Edits to a minibinder for a bacterial DUF3237 protein

The target is a bacterial DUF3237 domain-containing protein, or possibly one domain of it.

Target sequence: MFSINRLELLSSFKGKVTELIYFGNTPVGKRFDAYFEGDLSGGVLSGKMRGVDYILSRSDGVAEISIRAAIVTHDGVNISVVIAGYHRDGEIKDTYVKMVTGNERYRWLTSAIIIGKGKSASEQLEIDYFYEA

Starting minibinder sequence: SAENLSEEELDKLAAELMDALQRFLFEGDSPSKLKNAYEDAVKRKGGRKNESLDLVAKQVRRTIQVIEKEEEEAAQ

Predicted structure:
Amino acid sequence: MFSINRLELLSSFKGKVTELIYFGNTPVGKRFDAYFEGDLSGGVLSGKMRGVDYILSRSDGVAEISIRAAIVTHDGVNISVVIAGYHRDGEIKDTYVKMVTGNERYRWLTSAIIIGKGKSASEQLEIDYFYEA
Amino acid sequence: SAENLSEEELDKLAAELMDALQRFLFEGDSPSKLKNAYEDAVKRKGGRKNESLDLVAKQVRRTIQVIEKEEEEAAQ
Repeated sequence: MFSINRLELLSSFKGKVTELIYFGNTPVGKRFDAYFEGDLSGGVLSGKMRGVDYILSRSDGVAEISIRAAIVTHDGVNISVVIAGYHRDGEIKDTYVKMVTGNERYRWLTSAIIIGKGKSASEQLEIDYFYEA
Repeated sequence: SAENLSEEELDKLAAELMDALQRFLFEGDSPSKLKNAYEDAVKRKGGRKNESLDLVAKQVRRTIQVIEKEEEEAAQ
């Protein structure tokens, strides 16, 4: 059994849904896109993030998360973001996060193990992102 | 007439309406629960402007429009 290194706070996201497109109650569940934007602060990464979550809310109470997003850091660097995971009981429980950038200061994120955990029980989206140090 | 809600009370109403939308989308709440929450929020808002509530109400209204079209087609 391999050990896991310490998780450290990468950043905390606080944002909101800016547009929602509901595709109806389909045979595989309720399908909707949630466009979002917000701020990243705390930890070692700060800036703004915006994107879209292509959500499938399954009839068993689990929602599948599929996000494409971009971060613009406080110092003007663009970072590509892809997130996959699950949402249940008002929590985002299992989120794999992939970040990619060519910028020398931030390119270490491109091979970092990053996970997210958060809440969506209010009009605010609140997610903490952690990396394996 | 509509209630004389403060800006803070309108922000709370926005959060309540968003919670209703989330329950519909994620928790399987019925279309009627969402429609009732929307109608209540619009009534209590009145003609007042509030950025948060206006945004959420727009998203909920658009969602209800899709629901109503589905219901209309199922009835045909």

Every structure and outcome described here comes from computation, and none reflects a measured affinity.

The first design changes E to Y at position 27, in the binder's first helix, where the glutamate only grazes target G90. Predicted binding is essentially unchanged, and the starting sequence remains the running best. The tyrosine rests against target D89 and hydrogen bonds to the backbone of G90, but these additions bring no evident benefit.

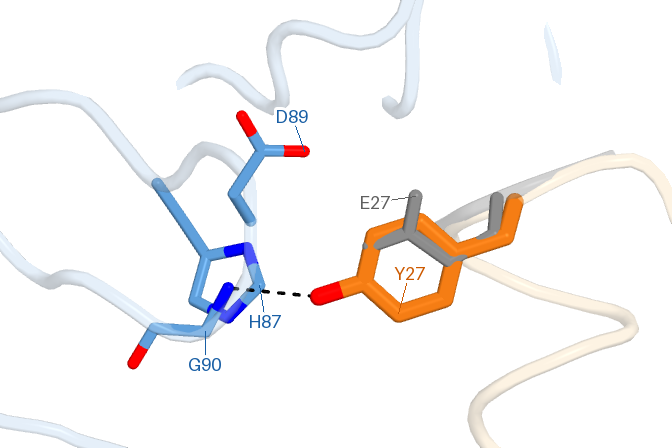
E to Y at position 27 near target H87, D89 and G90, with the old side chain in gray, the new one in orange and target residues in blue. Here and below, any dashes link polar atoms that lie close in one sampled model; some don't hold up in repeat predictions, and the text doesn't count them.

In the third helix, binder E70 hydrogen bonds to the backbone of target N25. The edit E to A at position 70 is expected to reduce affinity greatly and is discarded. The complex can no longer be modelled reliably, so its contacts cannot show whether that hydrogen bond has anything to do with the drop.

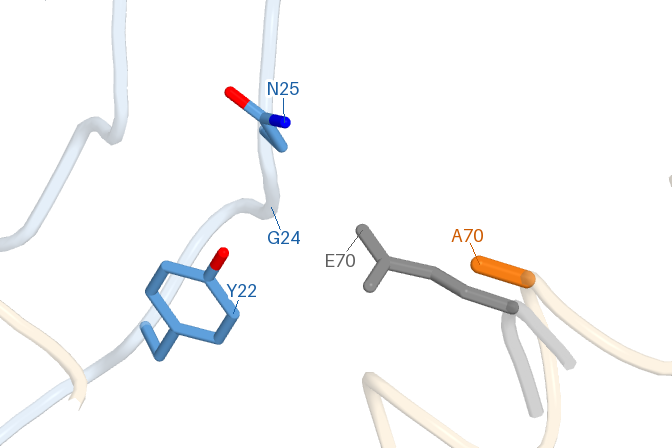
E to A at position 70, with target Y22, G24 and N25.

The next edit is F to I at position 24, in the first helix. The phenylalanine lies against target Y22 and K30, and its backbone hydrogen bonds to K30. This design scores below the running best, so F24 stays. Isoleucine keeps no consistent contact with the target, and the binder shifts. Binder D19, L21 and Q22 now meet target S122, L20 and V17, respectively, but binder M18 leaves target E123, and binder L25 loses target Y22 and its hydrogen bond to S57. A flat aromatic ring probably seats the helix here better than a short, branched chain.

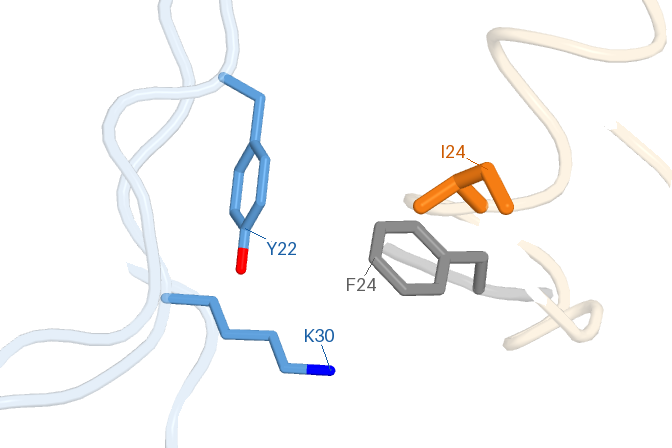
F to I at position 24, with target Y22 and K30.

Binder Q22, on the same helix, only brushes target S120 and S122. With Q to N at position 22, predicted affinity is higher, and this design becomes the running best. The asparagine retains the amide on a shorter chain and makes just a glancing contact with S122, which leaves the gain unexplained.

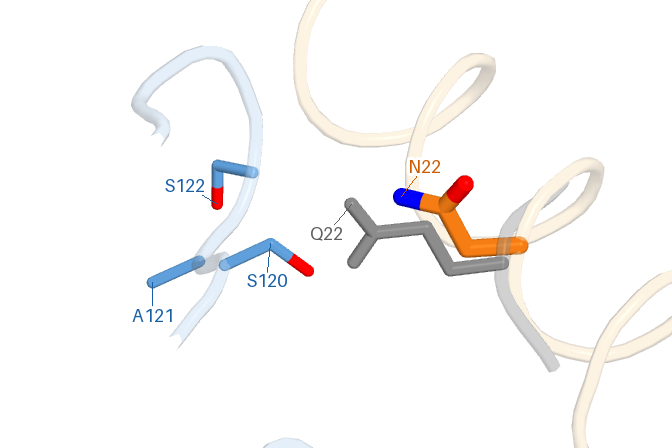
Q to N at position 22, with target S120, A121 and S122.

The edit A to D at position 15 replaces a first-helix alanine at the fringe of target S122 and E123. The design scores level with the running best and is set aside. The aspartate brings a negative charge close to target E123, while binder S52 gains a hydrogen bond to that glutamate. The two effects may offset each other.

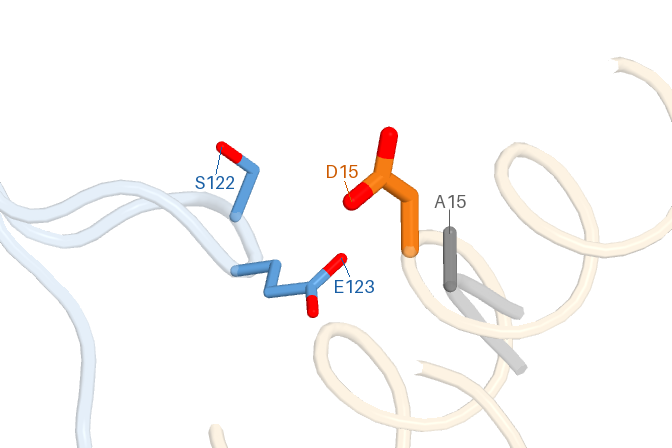
A to D at position 15, with target S122 and E123.

In the third helix, binder Q59 sits against target E19 and hydrogen bonds to the backbone of L20. Changing Q to M at position 59 is expected to enhance affinity, and the running best now carries both N22 and M59. Methionine gives up the hydrogen bond but lies across target V17, E19 and L20, and binder N22 gains a hydrogen bond to the backbone of target S122. This stretch of strand seems to suit a nonpolar side chain that can cover its exposed carbon atoms.

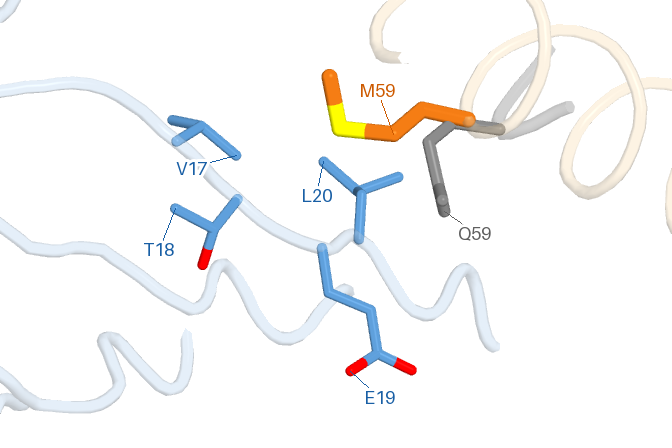
Q to M at position 59, with target V17, T18, E19 and L20.

The following design changes D to E at position 29, a binder loop residue in marginal contact with target K30. Predicted affinity holds steady, and D29 is retained. Despite its longer reach, the glutamate also only skims K30 and forms no salt bridge.

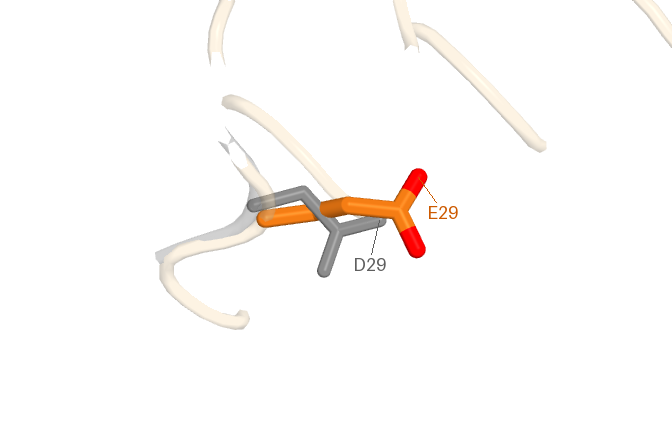
D to E at position 29, with no target residue near enough to be drawn.

The edit E to S at position 70 removes a glutamate that, in the running best, touches target G24 and hydrogen bonds to the backbone of N25. Predicted binding is about as strong as before, and the edit is not adopted. Serine makes no lasting contact with the target, so the hydrogen bond appears dispensable in this background. Why alanine fares so differently is unclear, although serine preserves polarity and is tested with N22 and M59 already present.

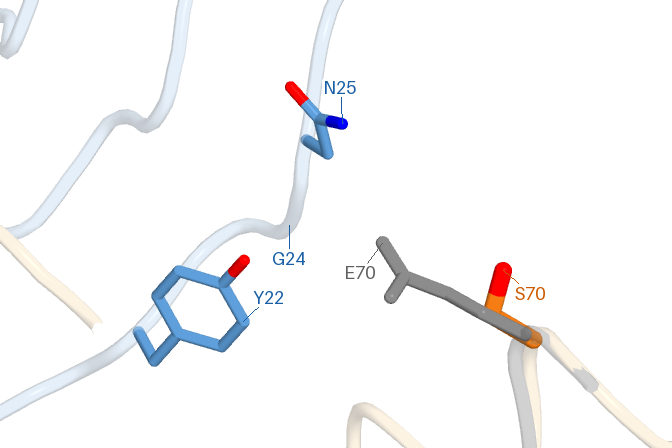
E to S at position 70, with target Y22, G24 and N25.

Next comes N to S at position 22, where the binder's asparagine now hydrogen bonds to the backbone of target S122. The design scores on a par with the running best, which keeps N22. Serine has no persistent contact with the target, suggesting that this hydrogen bond contributes little. Being shorter than glutamine may matter more here than any particular interaction.

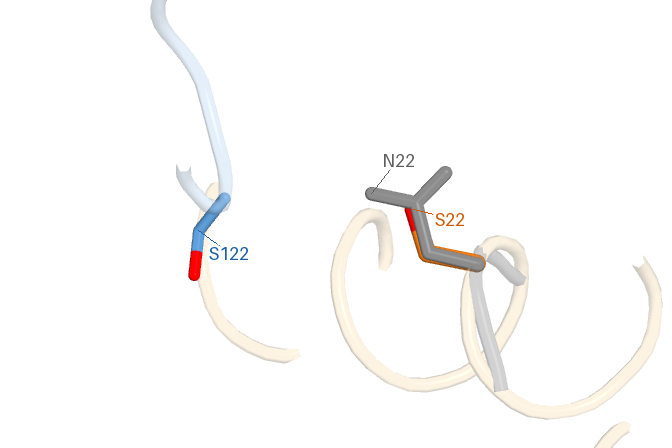
N to S at position 22, with target S122.

Binder S52, in the third helix, makes only light contact with target E123. The edit S to E at position 52 leaves predicted affinity much the same and is not kept. The glutamate forms a salt bridge with target K16 but also approaches the like charge of E123, so attraction and repulsion plausibly cancel.

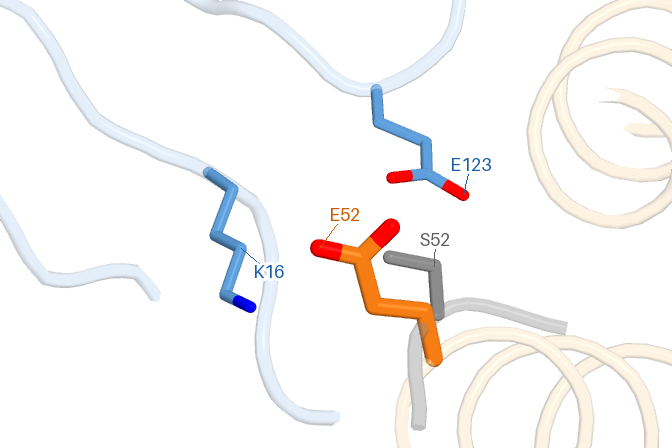
S to E at position 52, with target K16 and E123.

Another design changes D to S at position 19, in the first helix. The aspartate rests against target S122 and hydrogen bonds to both its side chain and its backbone. No appreciable change in affinity is expected, and the running best stands. Serine scarcely reaches S122, which again suggests that hydrogen bonds to this part of the target loop count for little.

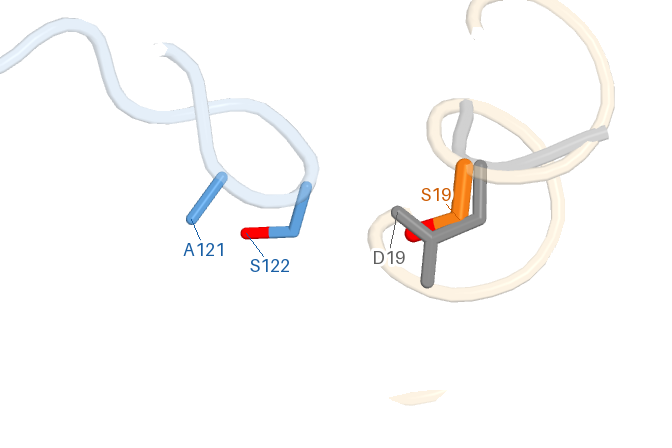
D to S at position 19, with target A121 and S122.

The edit M to R at position 59 replaces the methionine covering target V17, E19 and L20. Predicted binding is weaker, so M59 remains. Arginine hydrogen bonds to the backbone of target V17 and forms a salt bridge with E123, but the methionine's close fit is lost, and binder L55 parts from target T18. The polar interactions apparently fail to repay the loss of nonpolar contact.

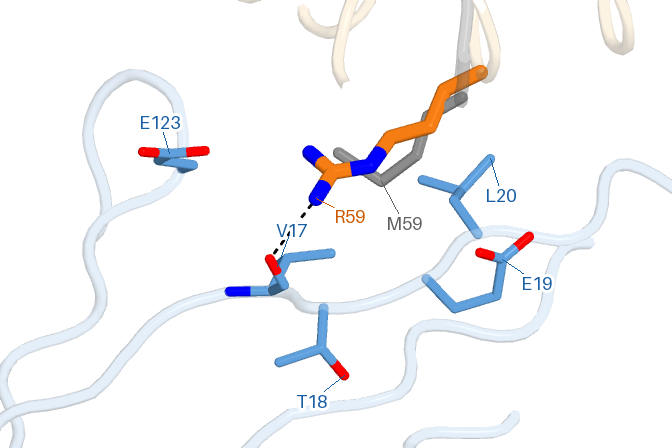
M to R at position 59, with target V17, T18, E19, L20 and E123.

Binder R48 lies in a loop and has no regular contact with the target. With R to K at position 48, the design scores about even with the running best and is passed over. Lysine keeps the positive charge and likewise stays clear of the interface, which probably accounts for the similarity.

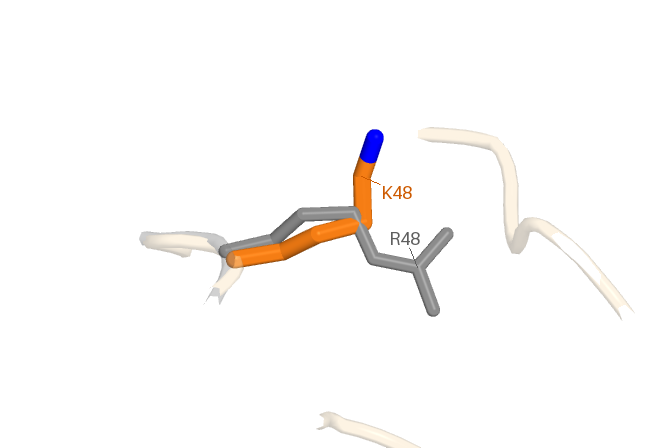
R to K at position 48, with no target residue within drawing range.

The edit F to D at position 24 removes the ring that lies against target Y22 and K30, at a residue whose backbone also hydrogen bonds to K30. Predicted affinity is lower, and the edit is dropped. Aspartate preserves the backbone bond and adds a salt bridge to K30, but loses the ring's packing. Together with the isoleucine result, this suggests that the site needs a broad aromatic surface more than a complementary charge.

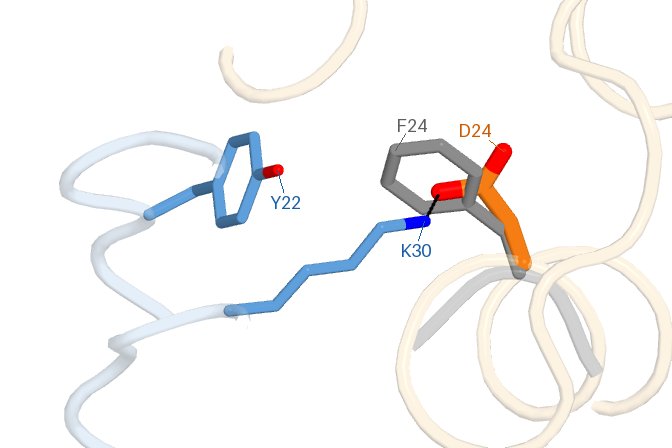
F to D at position 24, with target Y22 and K30.

The next design changes S to R at position 52, where the serine just reaches target E123. It scores above the running best and takes its place, adding R52 to N22 and M59. Arginine lies along E123 and forms a salt bridge with it, although binder D19 loses its hydrogen bond to the backbone of target S122. A long, positive side chain probably helps because it pairs with E123 without the repulsion that accompanies glutamate at this position.

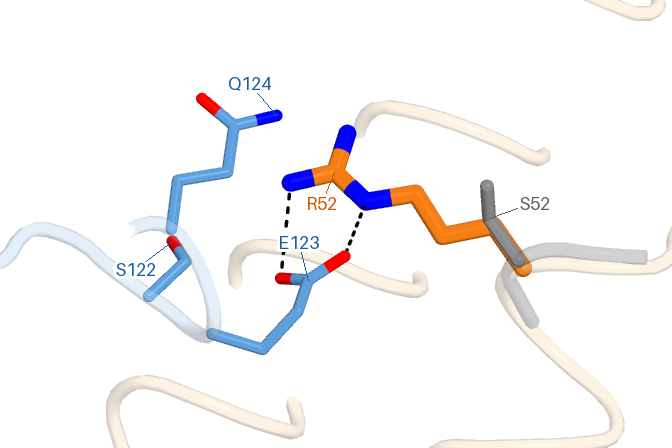
S to R at position 52, with target S122, E123 and Q124.

Binder G28, in the loop after the first helix, has only slight contact with target K30. The edit G to V at position 28 makes predicted binding far weaker and is rejected. Valine grazes target S59 and G61, and the nearby contacts rearrange. Binder L25 loses target L20 and Y22, and binder F26 loses target F32. In exchange, binder L21 meets target L20, binder F24 meets target F32, and binder D19 regains its bond to the S122 backbone. Glycine's small size and backbone freedom probably allow the turn that holds L25 and F26 in place.

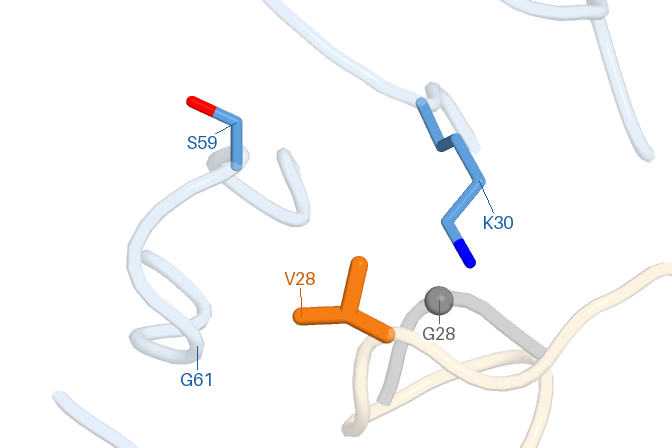
G to V at position 28, with target K30, S59 and G61.

With M to F at position 59, an aromatic ring replaces a methionine that now contacts target E19 and L20. Predicted affinity is comparable, and methionine is kept. Phenylalanine spreads over target V17, T18, E19 and L20, while binder K58 gains a salt bridge to E19. The site seems to accept either nonpolar side chain without rewarding the extra coverage.

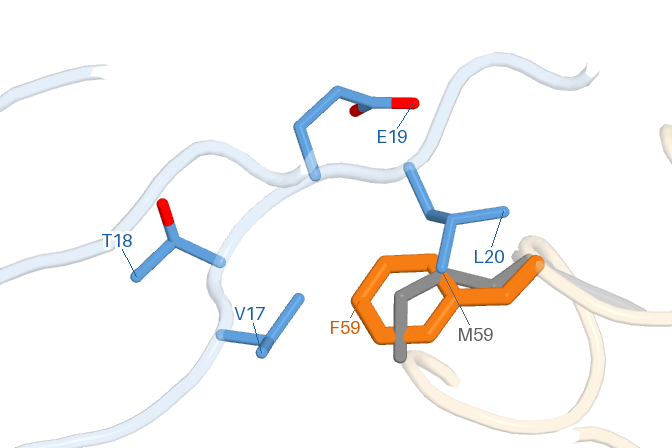
M to F at position 59, with target V17, T18, E19 and L20.

The edit A to L at position 57 concerns a third-helix residue with no sustained target contact. The design scores alongside the running best and is not carried forward. Leucine does not engage the target either, so its added bulk presumably has little bearing on the interface.

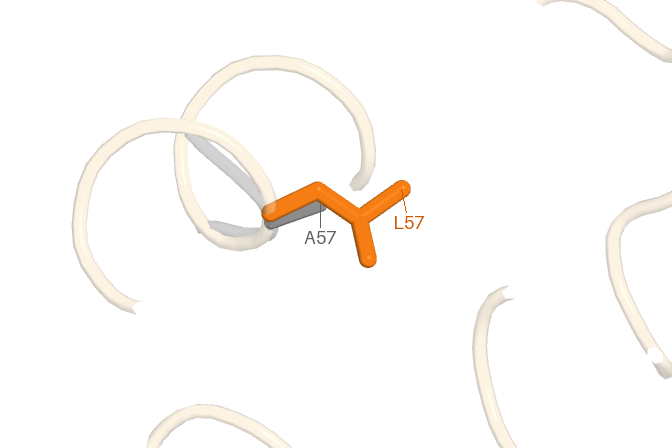
A to L at position 57, with no target residue close enough to appear.

The best design overall therefore combines Q to N at position 22, Q to M at position 59 and S to R at position 52. It scores far above the starting design, and its interface is predicted with confidence.

Final minibinder sequence: SAENLSEEELDKLAAELMDALNRFLFEGDSPSKLKNAYEDAVKRKGGRKNERLDLVAKMVRRTIQVIEKEEEEAAQ

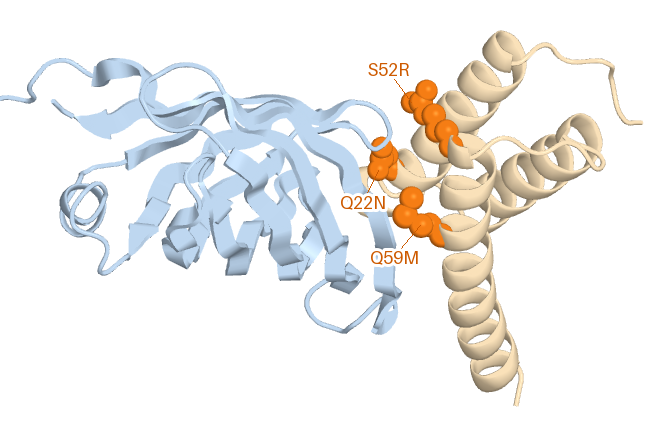
The whole final complex, with the target in pale blue, the binder in pale orange and the side chains that differ from the start as orange spheres.

For this target, the predictions favor a hydrophobic cluster at the end of the binder's first helix, followed by glycine at position 28. Binder F24 supplies an aromatic ring against target Y22 and K30. Binder L25 covers target L20, Y22 and F32, and binder F26 meets target F32, I55, A63 and H87, although the importance of these two is inferred from contacts alone. The backbones of F24 and L25 add hydrogen bonds to target K30 and S57, respectively.

On the third helix, the predictions favor methionine or phenylalanine at position 59, over target E19 and L20, and arginine at position 52, beside target E123. Untested supporting contacts join binder M18 to target S122 and E123, L55 to target T18, R62 to target E19, and T63 and V66 to target Y22. A short polar residue suits binder position 22, and either glutamate or serine serves at position 70. The edits to avoid are isoleucine or aspartate at position 24, valine at 28, arginine at 59 and alanine at 70. More generally, the predictions favor keeping the nonpolar packing intact over trading it for hydrogen bonds or salt bridges.